Researcher: Which surface of the target does the binder cover?

Modeller: A largely helical, nonpolar stretch edged with charged side chains, in the N-terminal part of a CesD/SycD/LcrH family type III secretion system chaperone from Pseudomonadota. The binder is a 66-residue miniprotein with three helices. All structures and outcomes here are computed predictions, and none has been measured.

Researcher: The target sequence is MSQTTPRDLSGDIAEVVDFVADGGTLAQVLHIDAKEMEAVYAMAYGYYRQARWQEALKAFTFLVAHDQWEKRYLVGRAACLQMLKQYDAALKAYGLAYVLDATDVDVLLHMAECLIGQGKKEEALGLLESVGELAEGKPQFTGQALRAKAMAALLVS

The starting binder is MRRVRRAVRRLKRRLPELKEILEEIRKAVAEKLAESEDEEDREKYGFVASLLLDVPADMYDVIRRA

Predicted complex (target, then binder):
Amino acid sequence: MSQTTPRDLSGDIAEVVDFVADGGTLAQVLHIDAKEMEAVYAMAYGYYRQARWQEALKAFTFLVAHDQWEKRYLVGRAACLQMLKQYDAALKAYGLAYVLDATDVDVLLHMAECLIGQGKKEEALGLLESVGELAEGKPQFTGQALRAKAMAALLVS
Amino acid sequence: MRRVRRAVRRLKRRLPELKEILEEIRKAVAEKLAESEDEEDREKYGFVASLLLDVPADMYDVIRRA
């Protein structure tokens, strides 16, 4: 009689929901270990390198759903969406990645590319200007700043 | 390479269980969201719901076929 009852999960499910809501991951809840997550990442990256954007997107979506705090999963999903020209969804995913790491200037450049793809030139120019401001006095971002200037020049020409 | 295939096979065997548990979690989070009385709870449970709703039914196909 003192057995745990996996089939009666009502109380356990409520605790799981709260655990995830408080920042826990589904990978933790479902006991998907780091090796399994990394294996899916290897699959996703492999599909991406082959330009198999839909397969890569499905694998990165699995990764993001099971670990919402891993920036590289969000960036991978966003990149797939961008290549599929699903720019609104790509911008949302890049935006979440930027929240996780506000020093990731490359993410801002990707977001500007998405805005350009949408024909939103003024918004893209504003973001590219922000890249220049963030890079000021920081030699590690010189390449990104130069790319931002080049992209802005093309937009106004 | 062999460790990647072994890990994927372990996930593949678990897919029916994972889908069932995820559906139970989806139902519970929807219930929590509908019962939320303040903006903080609605945002918190809404975020969890968005994680689960962004998981398309066919995402498991990439694992199943591996």
């Amino acid at each position: 009689m003192s057995q745990t009852t996996p089939r009666d999960l009502s109380g356990d499910i409520a605790e799981v929901v709260d655990f995830v809501a408080d920042g826990g991951t589904l990978a933790q809840v479902l006991h998907i270990d780091a090796k399994e997550m990394e294996a899916v990442y290897a699959m996703a990256y492999g599909y991406y390198r082959q330009a198999r954007w839909q397969e890569a997107l499905k694998a990165f979506t699995f990764l993001v759903a099971h670990d919402q705090w891993e920036k590289r999963y969000l960036v991978g999903r966003a990149a797939c969406l961008q290549m599929l020209k699903q720019y609104d969804a790509a911008l949302k995913a890049y935006g979440l990645a930027y929240v996780l790491d506000a020093t990731d200037v490359d993410v801002l450049l990707h977001m500007a590319e998405c805005l350009i793809g949408q024909g939103k030139k003024e918004e893209a120019l504003g973001l590219l200007e922000s890249v220049g401001e963030l890079a000021e006095g920081k030699p590690q971002f010189t390449g990104q700043a130069l790319r931002a200037k080049a992209m802005a020049a093309l937009l106004v020409s | 390479m062999r460790r990647v295939r072994r890990a994927v096979r372990r996930l593949k065997r678990r897919l029916p269980e994972l889908k069932e548990i995820l559906e139970e979690i989806r139902k519970a989070v929807a219930e929590k969201l509908a019962e939320s009385e303040d903006e903080e709870d609605r945002e918190k449970y809404g975020f969890v719901a968005s994680l689960l709703l962004d998981v398309p039914a066919d995402m498991y196909d990439v694992i199943r076929r591996a």

What does the binder change V62P do?

Modeller: The variant is superior by the score and becomes the baseline. In helix 3, valine lies against target Y47, K58 and A59, and proline trades Y47 for M43. Binder D61 gains a salt bridge to target K58, and binder M59 reaches target H66. The rigid ring may help position its neighbours.

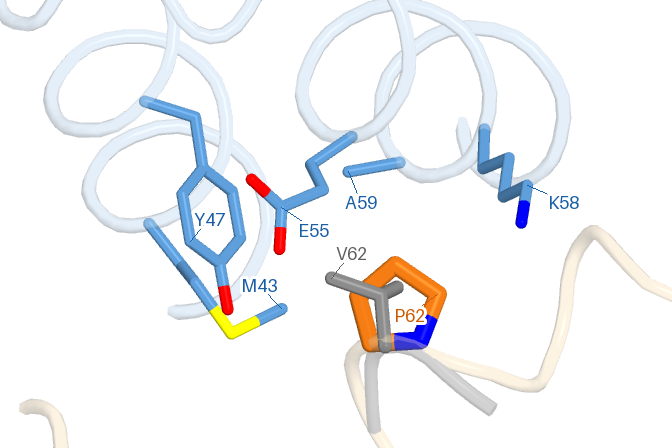
V62P beside target M43, Y47, K58 and A59, with the old side chain gray, the new one orange and target residues blue. The close-ups each come from a single predicted structure, whose polar contacts are dashed; the text goes by what most predictions agree on, which may be fewer bonds.

Researcher: What about L18M/Y45H/Y60N?

Modeller: By the score, that is far inferior. M18 adds target I32 and F62 to leucine's contact with L30. However, H45 only grazes target V17 and D18, which tyrosine held by packing and a hydrogen bond, and N60 leaves target F62. The lost aromatic contacts plausibly outweigh the gain.

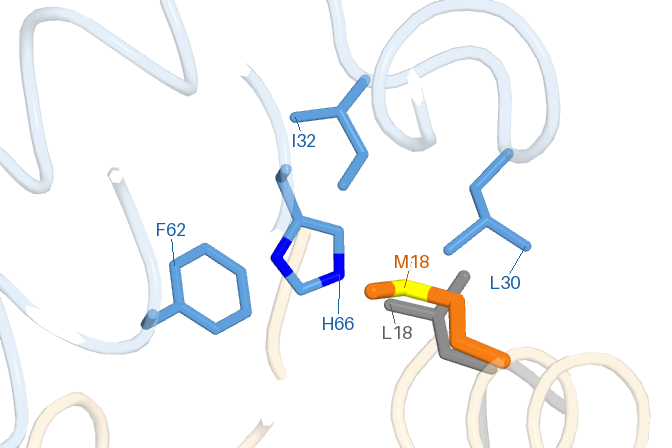
L18M with target L30, I32, F62 and H66.

Researcher: And A7L/D58N/P62L?

Modeller: It is inferior by the score. L7 moves from target E36 to K35 and A39, N58 has no stable partner, and L62 keeps only target A59. Both salt bridges to target K58 disappear, which may matter, though no single change can be blamed.

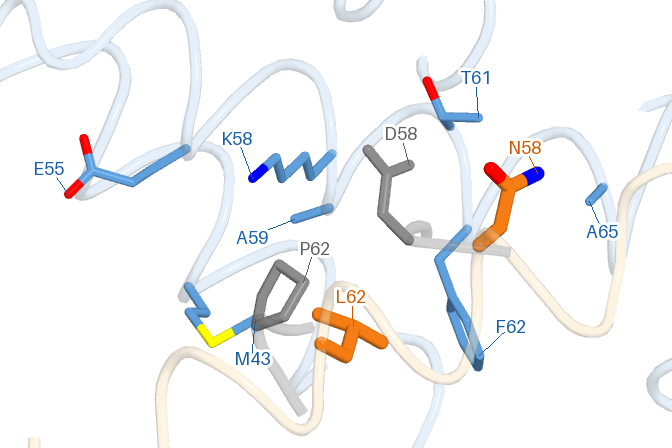
P62L and D58N near target M43, K58, A59 and F62.

Researcher: How does Y45P fare alone?

Modeller: The score rates it far inferior. Proline hardly reaches target V17 and cannot make tyrosine's hydrogen bond to target D18. It may also distort helix 2, but the histidine variant weakens the same contacts, suggesting that the tyrosine side chain itself matters.

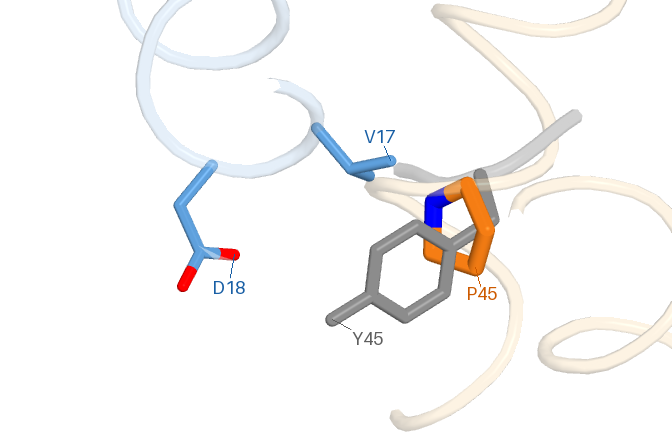
Y45P opposite target V17 and D18.

Researcher: What happens with V4D?

Modeller: It is about level by the score, and the baseline stays. Valine, early in helix 1, touches target A39 and A42, while aspartate keeps only A39. Binder M59 also loses target H66. Position 4 seems exposed enough to tolerate a charge.

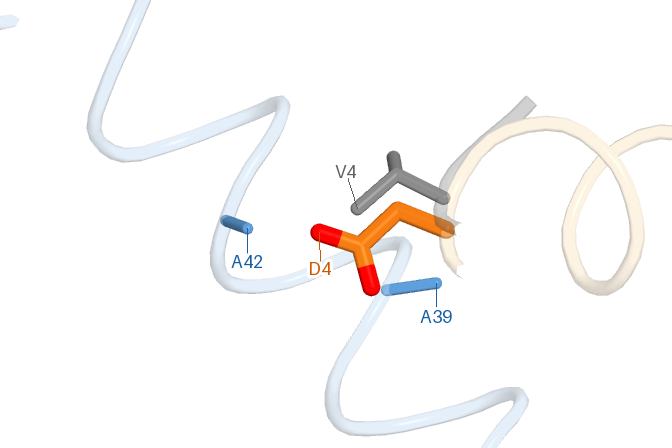
V4D beside target A39 and A42.

Researcher: What does R14F/V29L/D58Q give?

Modeller: A far inferior variant by the score, with no reliably predicted placement. In the baseline, R14 hydrogen-bonds to the target backbone at L30 and H31, V29 meets target V17, and D58 pairs with target K58. Phenylalanine and glutamine cannot reproduce those hydrogen bonds and that charge pair, respectively, but their separate costs are unknown.

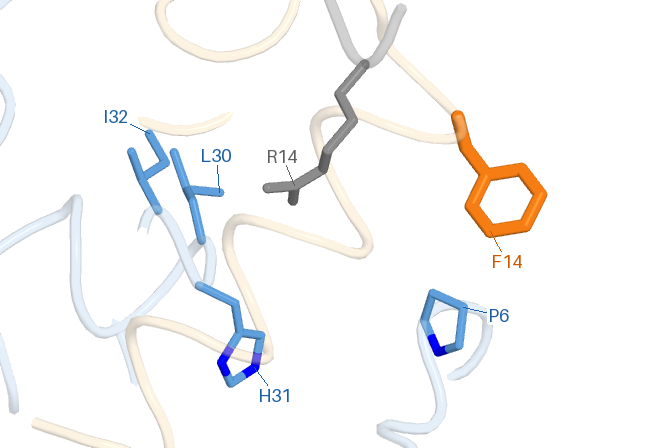
R14F superimposed on the baseline pose, near target L30, H31 and I32.

Researcher: Suppose the only change is D58K.

Modeller: That comes out inferior by the score. The new lysine still touches target K58, but two positive charges replace a salt bridge. Losing that attraction is a likely cost, and would also fit the asparagine and glutamine variants.

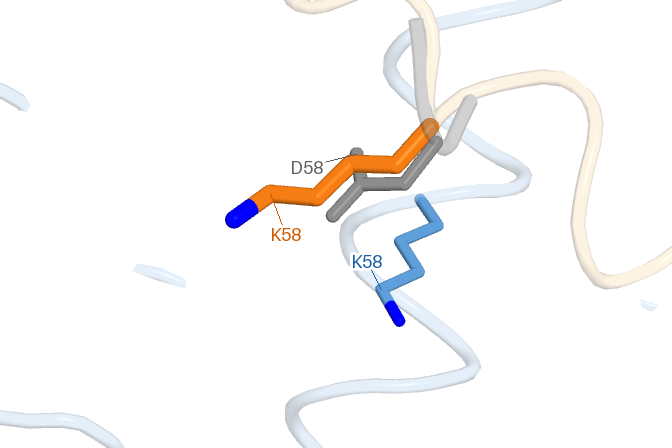
Binder D58K facing target K58.

Researcher: What about R14F/K32W/K44M?

Modeller: It ranks far inferior by the score, and its docking is uncertain. The changes remove R14's backbone hydrogen bonds, K32's marginal contact with target V17, and the charge of K44, which pairs with target D18 and rests on A21. Both R14F variants lack a clear placement, making that change a suspect without isolating it.

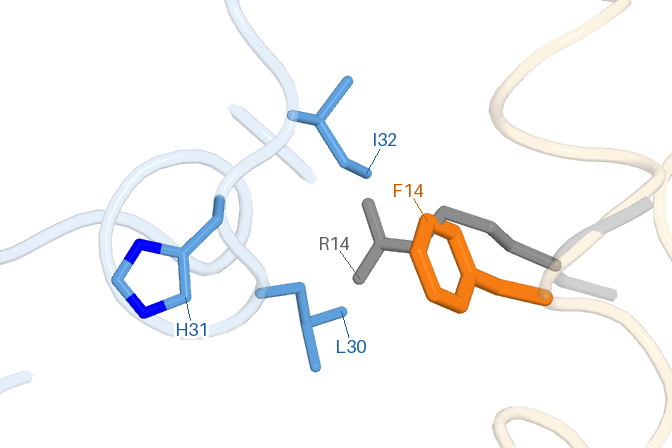
R14F overlaid on the baseline pose beside target L30, H31 and I32.

Researcher: How does V4W/L18F/A28E compare?

Modeller: It is superior by the score, so all three changes join V62P in the baseline. W4 spreads across target K35, E38 and A39, F18 adds target I32 to L30, and E28 lies along target I13, A14 and V17, where alanine made little contact. Binder R14 loses its bond to target H31, and P62 leaves target M43. Broader packing along helix 1 probably compensates, though the credit cannot be divided.

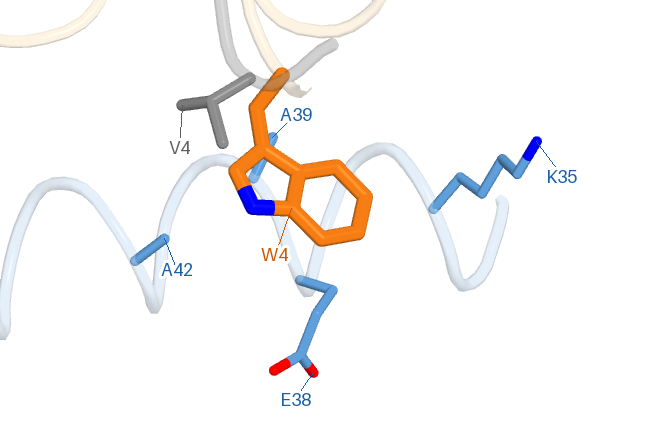
V4W with target K35, E38, A39 and A42.

Researcher: What does I25A do?

Modeller: The score is essentially unchanged, and the baseline keeps isoleucine. Alanine retains target I13 but loses V16, so that extra nonpolar contact appears dispensable.

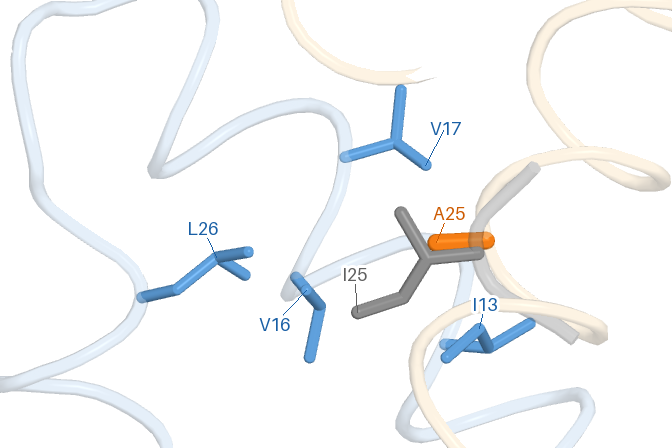
I25A near target I13, V16, V17 and L26.

Researcher: And I21V/E28Q/Y45K?

Modeller: Far inferior, going by the score. V21 keeps target L30 and adds L9, but Q28 retains only target I13, and K45 holds neither V17 nor D18 on the target. Binder K44 loses its bridge to D18 too. This fits the earlier losses on replacing Y45, although the other changes may contribute.

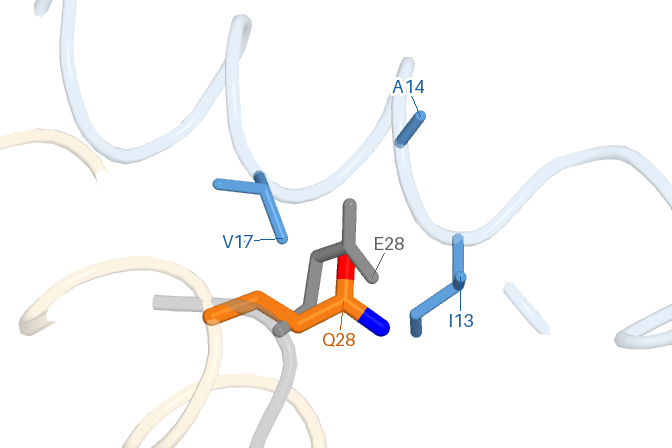
E28Q alongside target I13, A14 and V17.

Researcher: What comes of R14E/E28I/K32E?

Modeller: The score puts it far inferior to the baseline, and the binder shifts. E14 trades the backbone bond at target L30 for contact with L9, I28 touches target S10 and I13, and E32 leaves target A14 and V17. Two charge reversals near an acidic target helix may be unfavorable.

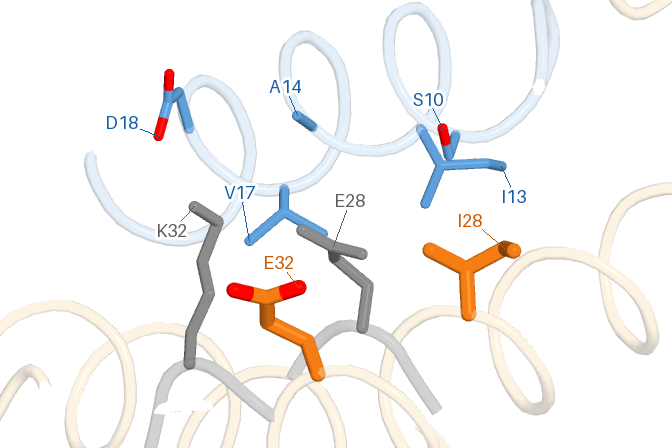
E28I and K32E with target S10, I13, A14, V17 and D18.

Researcher: What about I21M/I25K/L51I?

Modeller: This one is far inferior by the score and has no dependable pose. In the baseline, I21 meets target L30, I25 meets target I13 and V16, and L51 meets target Q68. Since alanine is tolerated at 25, putting a charge into nonpolar packing is a likelier problem there than losing isoleucine. The other changes remain suspects.

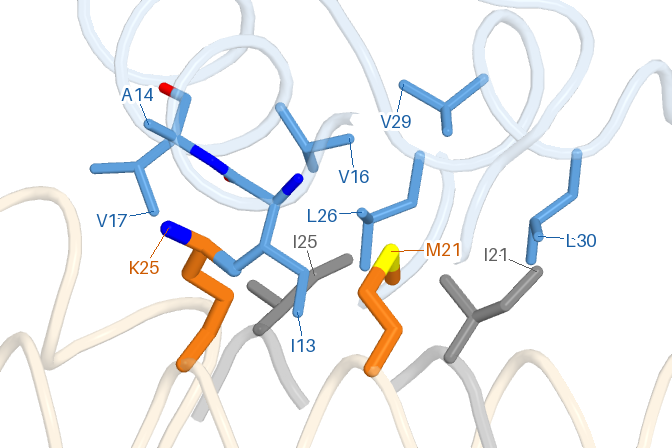
I25K and I21M among target I13, V16, L26 and L30.

Researcher: How does R13P do?

Modeller: It is inferior by the score. Neither residue has a lasting target contact, yet the binder moves: W4, A7 and V8 leave target A39, E36 and M43, while R3 and W4 find target E15 and F19. Proline lacks the backbone hydrogen a helix needs, so it probably disrupts helix 1.

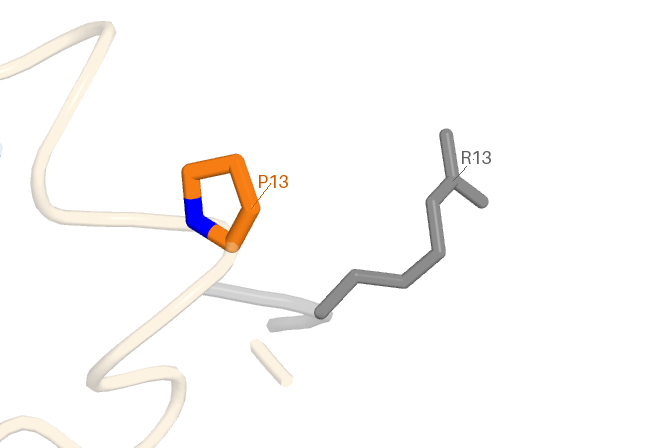
R13P with the baseline binder overlaid on the variant's pose, and no target residue near enough to draw.

Researcher: And L11M/K32L/D61Q?

Modeller: By the score it is far inferior, with no trustworthy placement. The changes affect L11's packing on target I32 and E36, K32's on target A14 and V17, and D61's salt bridge to target K58. Glutamine cannot keep that charge pair, but the cause remains unresolved.

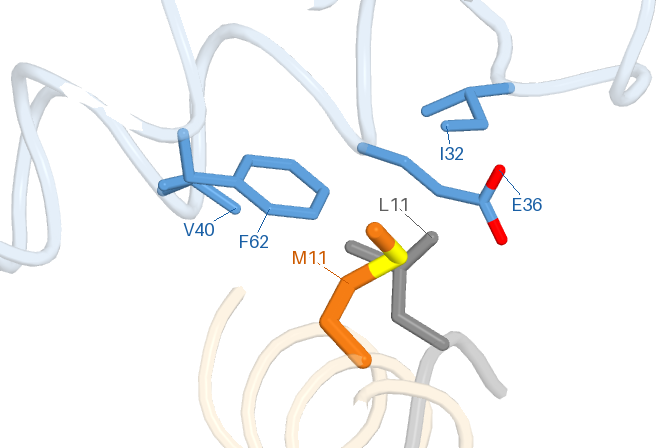
L11M near target I32, E36, V40 and F62.

Researcher: What does W4M/V55F/Y60H bring?

Modeller: An inferior result by the score. M4 keeps only target A39, F55 in the loop adds target T61 to A65, and H60 stays on target F62. Despite gains elsewhere, binder D61 loses its bridge to target K58. That loss and the reduced coverage at position 4 may both count.

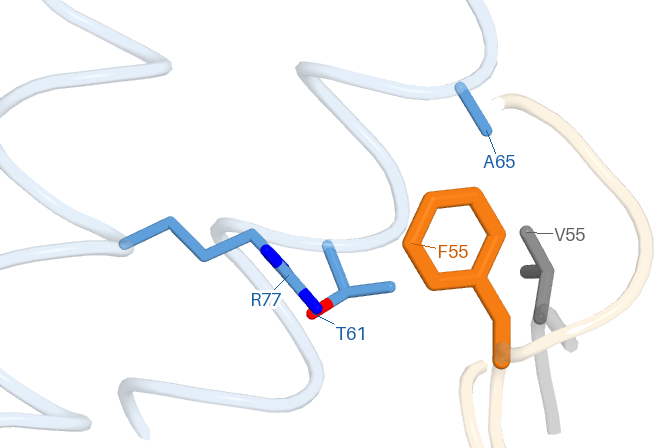
V55F with target T61, A65 and R77.

Researcher: What if I21V stands alone?

Modeller: The variant is inferior by the score. Valine still touches target L30, but the start of helix 1 moves toward target E15 and F19, as with R13P. Isoleucine's extra carbon may help seat the helix, though the local contacts do not explain the shift.

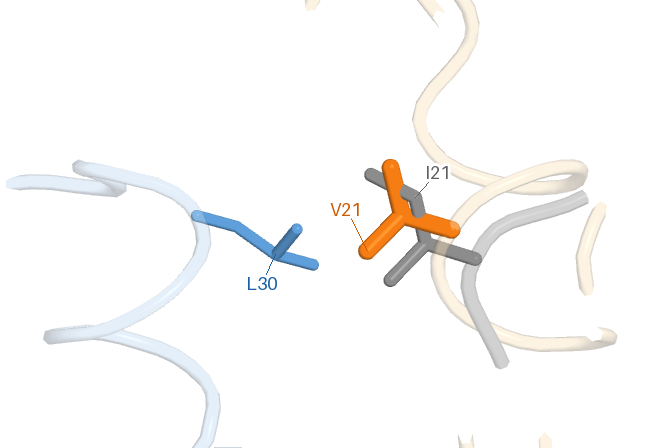
I21V against target L30.

Researcher: How about E24L/K32Y/Y60F?

Modeller: The score marks it far inferior. L24 keeps target I13 and F60 keeps target F62, but Y32 loses target A14 and V17. The pose shifts, with binder E28 also leaving those two residues and I25 leaving target V16. A bulky ring at 32 may fit poorly, but that change is not isolated.

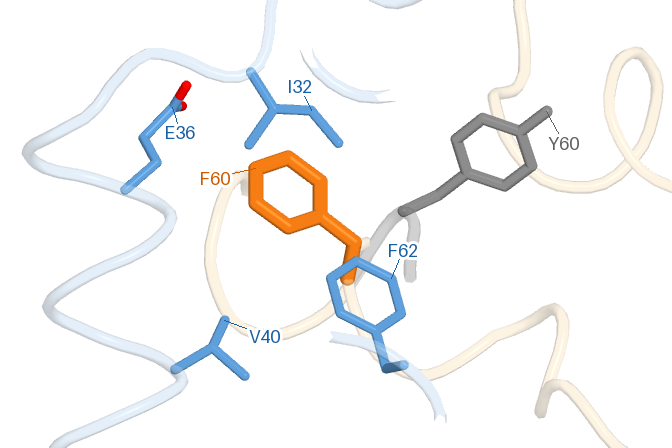
Y60F near target I32, E36, V40 and F62, with the baseline binder overlaid on the variant's pose.

Researcher: And K44G?

Modeller: That is inferior by the score. Glycine gives up the salt bridge to target D18 and scarcely reaches A21, while binder L52 loses target L26. New contacts elsewhere apparently do not compensate, and glycine may also loosen helix 2.

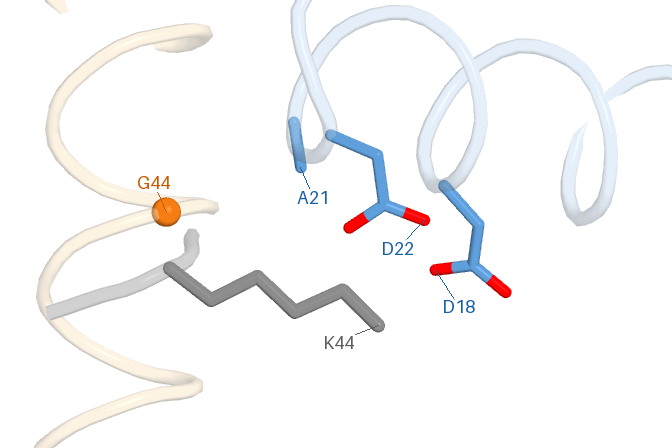
K44G opposite target D18, A21 and D22.

Researcher: Which design is best overall?

Modeller: The one carrying V4W/L18F/A28E/V62P. It is far superior to the start by the score, and its interface is predicted with confidence.

Its sequence is MRRWRRAVRRLKRRLPEFKEILEEIRKEVAEKLAESEDEEDREKYGFVASLLLDVPADMYDPIRRA

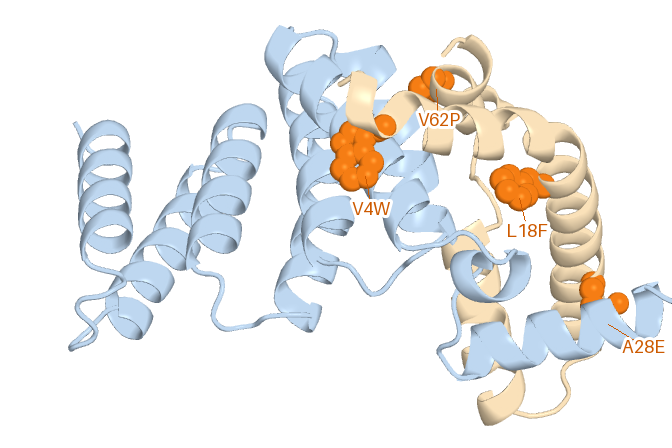
The final complex, with the target pale blue, the binder pale orange and the changed side chains as orange spheres.

Researcher: What does this target want from a binder?

Modeller: The predictions favor tyrosine at binder position 45 against target V17 and D18, lysine at 44 beside D18, isoleucine at 21 against target L30, and proline at 62. They also favor acidic residues near target K58, with direct evidence for binder D58 and indirect evidence for D61. W4, F18 and E28 help as a set, broadening the packing along helix 1. Arginine at 14, bonded to the target backbone, and lysine at 32 look worth keeping, though they are only changed in combinations.

Position 4 tolerates aspartate in place of valine, and 25 tolerates alanine. The predictions disfavor proline at 13 or 45, glycine at 44, valine at 21 and a positive charge facing target K58.